# Minibinder design review: a Pseudoalteromonas DUF7668 protein

The target was a DUF7668 domain-containing protein from Pseudoalteromonas.

Target sequence: MDAIKDIENEHPIASHWRPIIKRAVDAFSQNDFGLSTPIENIKPIPVDIALANKSYVSDYGEVLISLPEDTWETSCARWMGDYWQIIVDLFTENEGRSDLVLNGRVMVKNGNISLEIGLIYVP

Starting binder: RLREKFEKGGMGIPDFLEKYFKHITSPGWRRQEPREEDYDPELRERLLEEIREIAEEIFDDPDDVEFLMDLLEDADNRILRSMLFMLRRFR

Folding the sequences together gives this model.
Amino acid sequence: MDAIKDIENEHPIASHWRPIIKRAVDAFSQNDFGLSTPIENIKPIPVDIALANKSYVSDYGEVLISLPEDTWETSCARWMGDYWQIIVDLFTENEGRSDLVLNGRVMVKNGNISLEIGLIYVP
Amino acid sequence: RLREKFEKGGMGIPDFLEKYFKHITSPGWRRQEPREEDYDPELRERLLEEIREIAEEIFDDPDDVEFLMDLLEDADNRILRSMLFMLRRFR
Repeated sequence: MDAIKDIENEHPIASHWRPIIKRAVDAFSQNDFGLSTPIENIKPIPVDIALANKSYVSDYGEVLISLPEDTWETSCARWMGDYWQIIVDLFTENEGRSDLVLNGRVMVKNGNISLEIGLIYVP
Repeated sequence: RLREKFEKGGMGIPDFLEKYFKHITSPGWRRQEPREEDYDPELRERLLEEIREIAEEIFDDPDDVEFLMDLLEDADNRILRSMLFMLRRFR
């Protein structure tokens, strides 16, 4: 699944972005919402975003787990004109598929992917 | 009553909207070249109308709707589309 530049419609998350997103969520599943060890292709997370996400997941009352393949069936991306905005459905230990989503942005420049982690919330 | 069970612990709707807005307007992504459509006034009017319509549907407190519309007062169409993408997930 290639990235699709379609300003009018949502599309599945590009296949080559999925490992990068998984690595971020794997860190979050280990309670590392700030990505204390930098991850290639992921921008540093602002401290206020990291703290907000940690607090939100704590208040939600579950533990994030590694993303299963099922997330790619429902997670989406939308082209915004010069970047993609993504929403990734998150999974938790006791629920499996949860109400939590991860918002983020993906930019591709000179073939290089840059993922910017946004807010985790319940829509 | 949308999402009230997950707002406890110190993040109300205005705080969430402001934090989300600051995230999507961060300088790292704003260095992109301006696009002509970002300043199209007819598109802007349509996007704002849809944003208000959805916000009125999902927010119980009309003050939260007006807070959002004030926050977006000077936003360009790219920011408005990003906000709209997020809001649609609440439906």

All structures and binding effects described here came from computational prediction, not from experiments.

## 1. S26Q

S26Q was predicted to impair binding. In a binder loop, S26 had hydrogen-bonded to target R105, and the variant could not be placed reliably. Glutamine can form similar bonds, but its longer reach may have suited this spot poorly.

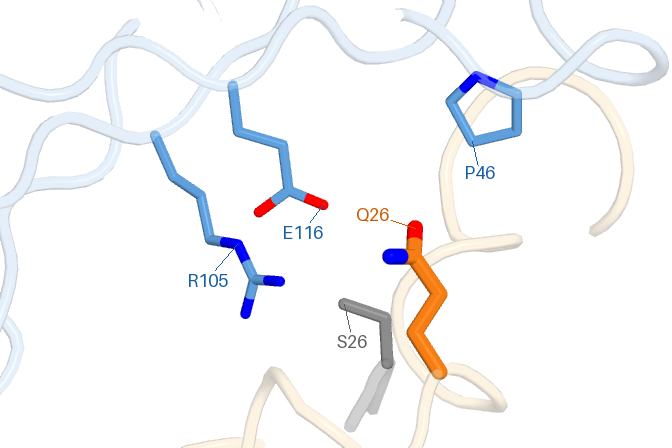
S26Q laid onto the earlier pose near target P46, R105 and E116, with the old side chain gray, the new one orange and target residues blue. These views use one predicted model apiece and draw its polar contacts as dashes; the discussion ignores those that don't recur across predictions.

## 2. K8Y/K19V/F90L

K8Y/K19V/F90L was inferior by the score. Binder K8 had only grazed target D59, while K19 had rested against target A52 and L119, and F90 against target Y121 and P123. No dependable pose emerged. Shrinking the latter two side chains may have weakened packing, but the edits could not be separated.

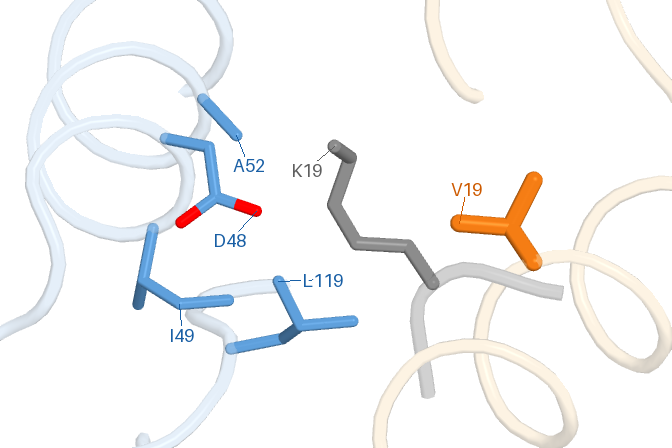
K19V beside target D48, I49, A52 and L119.

## 3. Q32R

Q32R brought a predicted loss. The binder's loop glutamine had lain against target D82, so arginine might have offered a salt bridge. The binding mode became uncertain instead, and the contacts did not explain why.

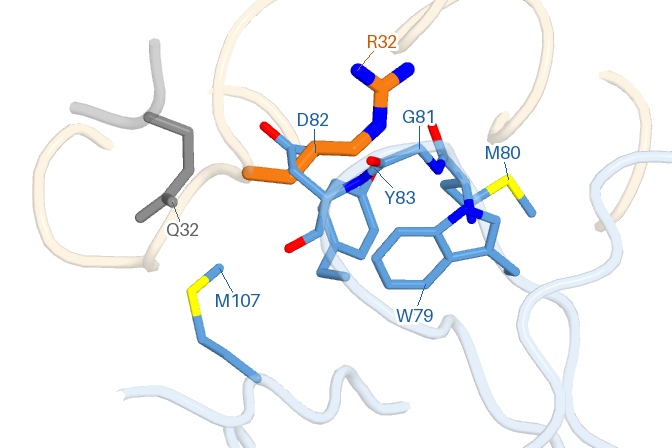
Q32R laid onto the earlier pose near target M80, G81, D82 and Y83.

## 4. R78E

R78E produced a large predicted gain and became the baseline. In binder helix 5, the arginine had formed a salt bridge with target D82 and leaned on target Y83. Glutamate gave up that bridge and hydrogen-bonded to Y83, while binder S82 lost its own bond to that tyrosine. Farther away, binder K8 gained a salt bridge with target E95, and some packing rearranged. A carboxylate is a good acceptor for a tyrosine hydroxyl, and it may also have eased the crowding of positive charge on this arginine-rich helix.

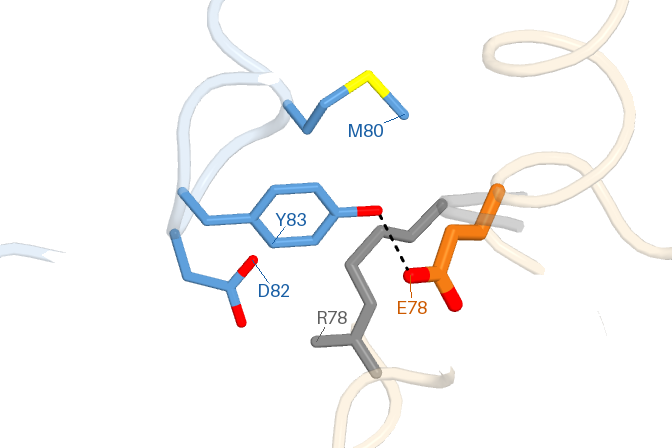
R78E beside target M80, D82 and Y83.

## 5. W29T

W29T was predicted to weaken binding. The binder's loop tryptophan had spread across target G104, R105, E116, I117 and G118, with a backbone hydrogen bond to R105. Threonine touched only E116, to which it hydrogen-bonded, and binder K8 lost its bridge to target E95. A small polar group apparently could not replace the broad indole ring.

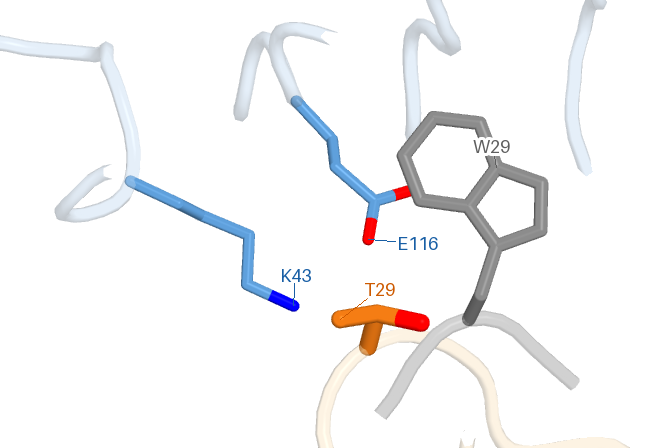
W29T near target K43 and E116, with the old binder laid onto the new pose.

## 6. R81D/F85V/R89F

R81D/F85V/R89F caused a large predicted loss. On binder helix 5, R81 had touched target I7 and M80, and F85 had nestled among target E10, C76, A77, R78, Q85, I86 and I87. Binder R89 had bonded to the backbone of target T74 and paired with target D89. The variant had no reliable placement. Removing a well-surrounded ring and a salt bridge together probably outweighed any relief of repulsion between binder R81 and target R78.

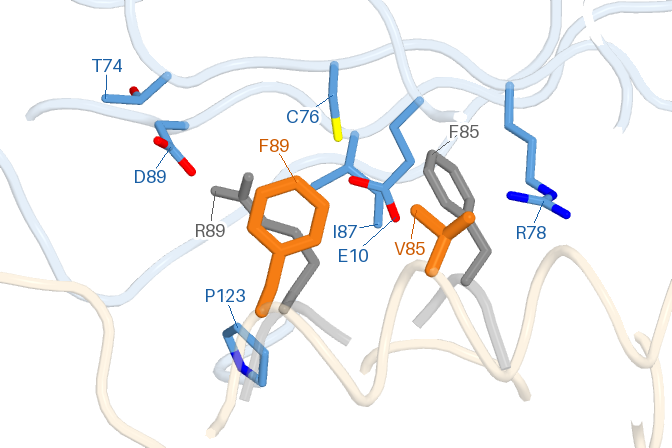
R89F and F85V laid onto the earlier pose near target E10, C76, R78, I87, D89 and P123.

## 7. E78K/S82Y/M86I

E78K/S82Y/M86I was far inferior by the score. Binder E78 and S82 had hydrogen-bonded to target Y83 and Q85, respectively, and binder M86 had contacted target Y121. The model settled on no convincing pose. Lysine removed an acceptor, tyrosine added considerable bulk and isoleucine added branching near the helix backbone, so any of them could have contributed.

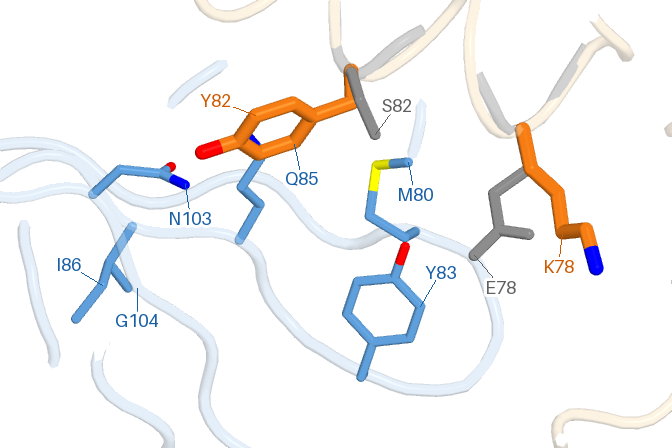
S82Y and E78K laid onto the earlier pose near target M80, Y83, Q85 and N103.

## 8. K8R/S82T

K8R/S82T was predicted to improve binding, and both edits entered the baseline. In binder helix 1, arginine kept lysine's packing on target Y60 and its bridge to target E95, and added a bridge to target D99. Its broad guanidinium group can engage neighboring carboxylates together. Binder T82 kept the hydrogen bond to target Q85 and also packed against it, although binder Y20 lost its bond there. Either edit, or both, could have supplied the gain.

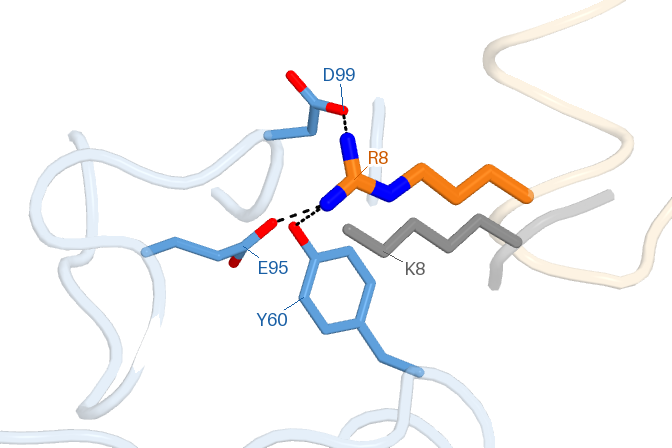
K8R beside target Y60, E95 and D99.

## 9. E37L/F85H/R89P

E37L/F85H/R89P was predicted to impair binding severely. Binder E37 had only brushed target I7 and M80, whereas binder F85 had filled the site around target C76 and I87, and binder R89 had paired with target D89. No trustworthy pose remained. Histidine made the ring polar, and proline removed a charge and may have distorted the helix end, but their shares were unknown.

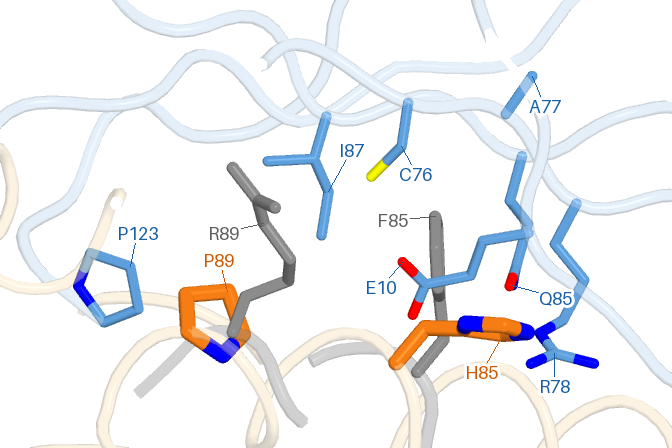
F85H and R89P laid onto the earlier pose near target E10, C76, R78, I87 and P123.

## 10. H23S

H23S gave a large predicted loss. From binder helix 2, histidine had covered target G118 and L119, while serine reached only L119. Glycine leaves room for a ring to lie close to the backbone, and losing that fit may have been costly in this pose. New contacts elsewhere, including binder Y20 against target L119, did not compensate.

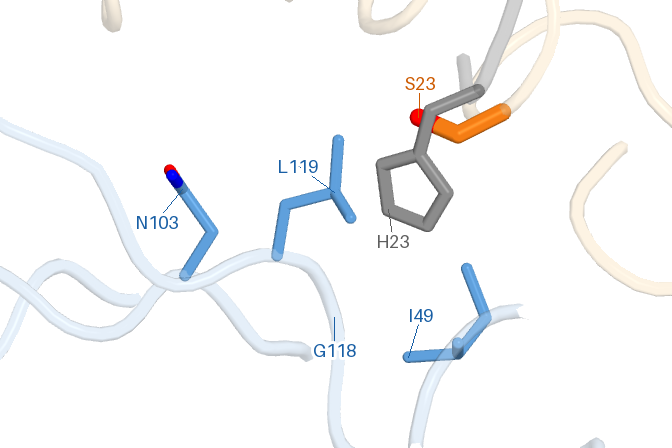
H23S beside target I49, N103, G118 and L119.

## 11. W29F/F85I/F90R

By the score, W29F/F85I/F90R was far inferior to the baseline. Binder W29 had covered the patch around target R105, binder F85 the site around target I87, and binder F90 had rested on target P123. The variant's position was unresolved. Shrinking one aromatic side chain and removing two others plausibly took away too much packing surface at once.

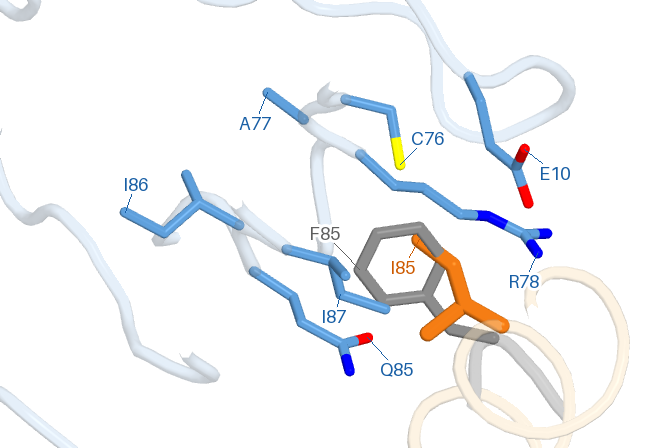
F85I among target E10, C76, R78, Q85 and I87.

## 12. P14R

A predicted loss followed P14R. Neither residue made a lasting target contact from this position in binder helix 2. Binder H23 nevertheless came off target G118, and binder R31 stopped packing on target Y83. Proline may have helped shape the binder, though the contacts gave no direct explanation.

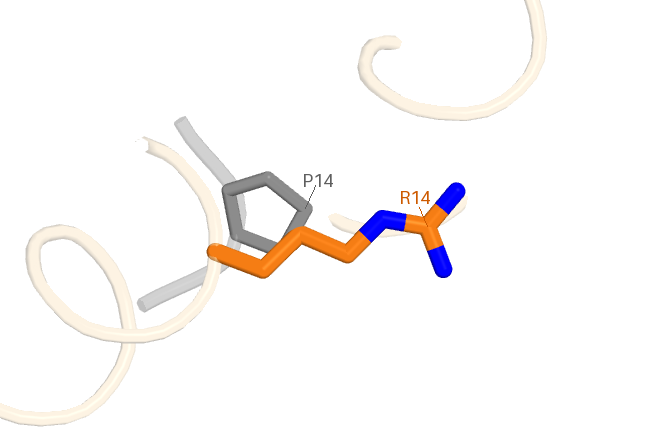
P14R, with no target residue close enough to be drawn.

## 13. Y39R

Y39R was also inferior by the score. This binder loop position had no consistent target contact before or after the edit. Binder R35 gained a hydrogen bond to the backbone of target G81, while binder H23 lost touch with target G118. The effect was presumably indirect, and its cause was unclear.

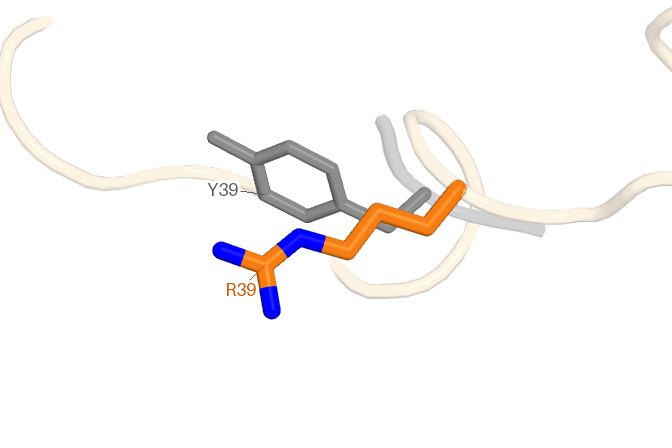
Y39R, with no target residue near enough to appear.

## 14. W29L/M86R

W29L/M86R led to a large predicted loss. Binder L29 kept the backbone hydrogen bond to target R105 but none of tryptophan's packing. At binder position 86, methionine's contact with target Y121 gave way to arginine's with target P123. The stripped packing echoed W29T, although the added charge on helix 5 could also have mattered.

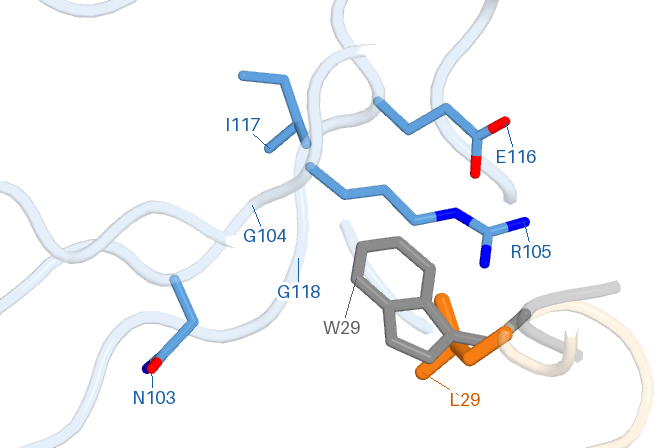
W29L near target G104, R105, E116, I117 and G118.

## 15. F85H

F85H alone was predicted to impair binding greatly. The binder's phenylalanine had lain among target C76, A77, I86 and I87 and against target E10, R78 and Q85. With histidine, the model could not dock the binder with confidence. This isolated one edit from trial 9 and suggested that the site needed a sizable nonpolar ring, since a smaller polar one did not suffice.

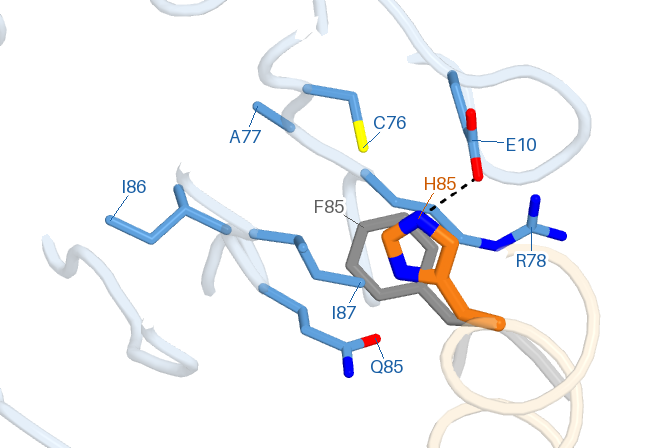
F85H among target E10, C76, A77, R78, Q85 and I87.

## 16. R31E/R88H/R89N

R31E/R88H/R89N resulted in a large predicted loss. Binder R31 had bonded to the backbone of target M80 and formed a salt bridge with target D82, while binder R89 had bridged to target D89. Binder R88 had sat near the like-charged target R78. The pose became indeterminate. Losing two favorable charge pairs, with an acid now at position 31, probably outweighed any relief at 88.

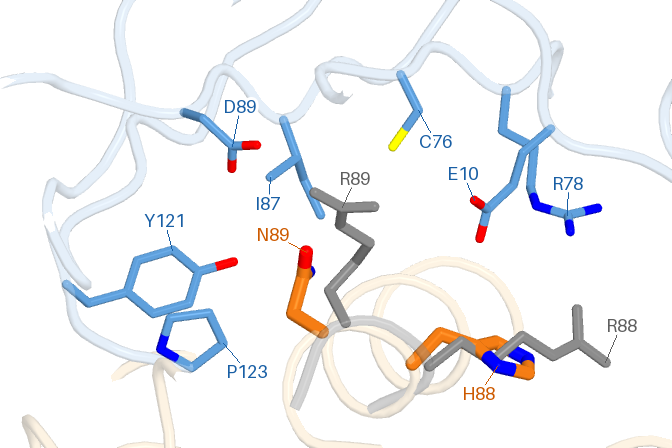
R89N and R88H laid onto the earlier pose near target E10, R78, I87, D89 and P123.

## 17. H23S/Y39R/T82N

H23S/Y39R/T82N was superior by the score and became the baseline. Binder N82 hydrogen-bonded to both target Y83 and Q85, where threonine had bonded only to Q85. Its amide, able to donate and accept, suited that pair. Binder S23 merely skimmed target I49 and R105, and binder R39 still made no lasting contact.

The pose shifted, giving binder F6 and R8 backbone hydrogen bonds with target Y56 and Y60, respectively, while binder W29 lost some contacts. H23S and Y39R had each been a predicted loss alone. That pointed to T82N or to an interplay among the edits, but T82N was never tried separately.

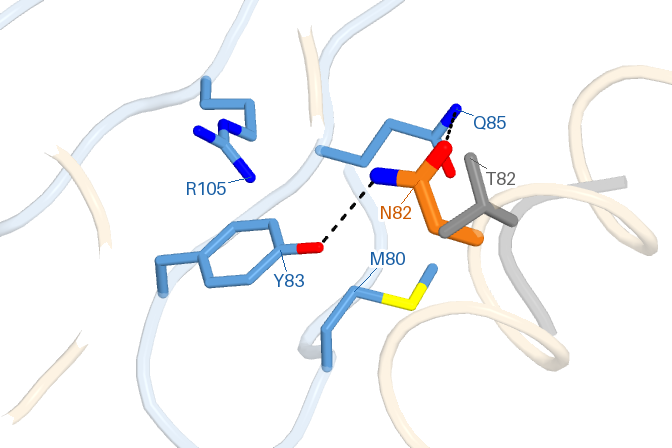
T82N beside target M80, Y83, Q85 and R105.

## 18. R35F/F90Y

R35F/F90Y was predicted to weaken binding markedly. In a binder loop, F35 kept arginine's contact with target G81 and added target D82. Binder Y90 hydrogen-bonded to the backbone of target V122 and kept touching target P123, but left target Y121. Binder F6 and R8 lost backbone bonds with target Y56 and Y60. The local additions may have come at the expense of helix 1's fit.

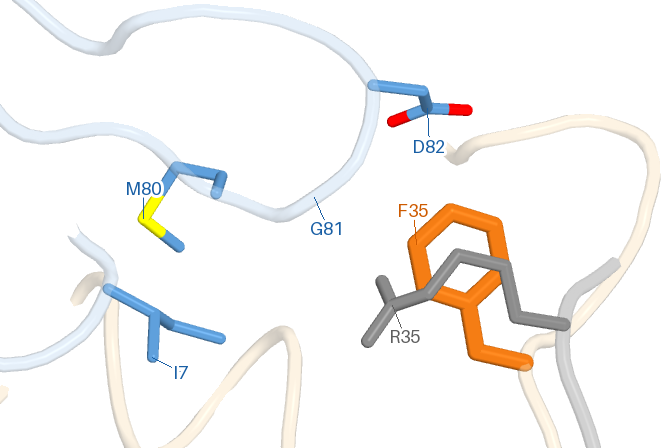
R35F beside target I7, M80, G81 and D82.

## 19. F16S/K19L

F16S/K19L was far inferior by the score. In binder helix 2, F16 had packed against target L119 and Y121, whereas serine offered a hydrogen bond to the backbone of target V122. Binder L19 touched target L119 in place of lysine's contact with target A52. Helix 1 again lost bonds to target Y56 and Y60. Leucine probably could not make up for the missing ring, though neither edit was isolated.

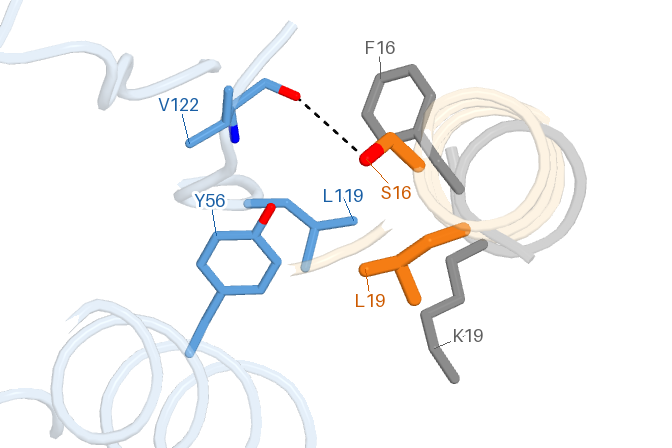
F16S and K19L near target Y56, L119 and V122, with the old binder laid onto the new pose.

## The final design and what the target favors

The best design came from trial 17 and carried K8R/H23S/Y39R/R78E/S82N relative to the start. It was far superior to the starting binder by the score, and its interface was predicted with confidence.

Final binder: RLREKFERGGMGIPDFLEKYFKSITSPGWRRQEPREEDRDPELRERLLEEIREIAEEIFDDPDDVEFLMDLLEDADNEILRNMLFMLRRFR

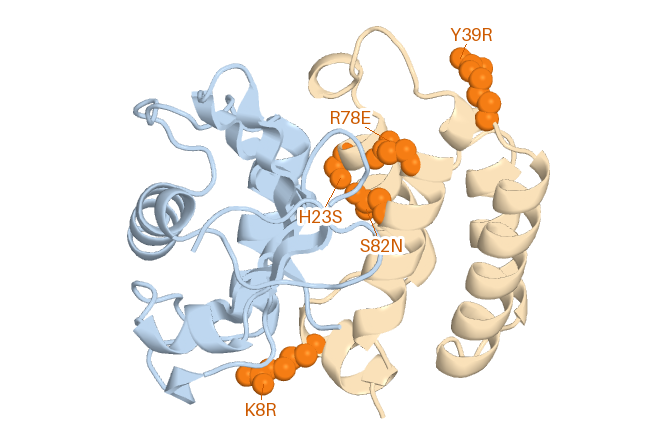
The whole final complex, with the target pale blue, the binder pale orange and side chains that differ from the start as orange spheres.

The predictions favored an interface built around binder helix 5, with phenylalanine at 85 against target C76, R78 and I87. Beside it, they favored glutamate at binder position 78 bonding to target Y83, and a compact polar residue at 82, asparagine in the best design, bonding to target Y83 and Q85. Tryptophan at binder position 29 was preferred near target R105.

With less certainty, because these positions changed only in groups, the predictions favored binder F16 and F90 on the surface formed by target L119, Y121 and P123. The same held for arginines at binder positions 8, 31 and 89, facing target E95, D82 and D89.

The predictions disfavored shrinking the binder's aromatic anchors, making position 85 polar, and introducing S26Q, Q32R or P14R. An added hydrogen bond did not reliably offset lost packing, and edits that were unfavorable alone, such as H23S and Y39R, could still belong to a favored combination when the pose shifted.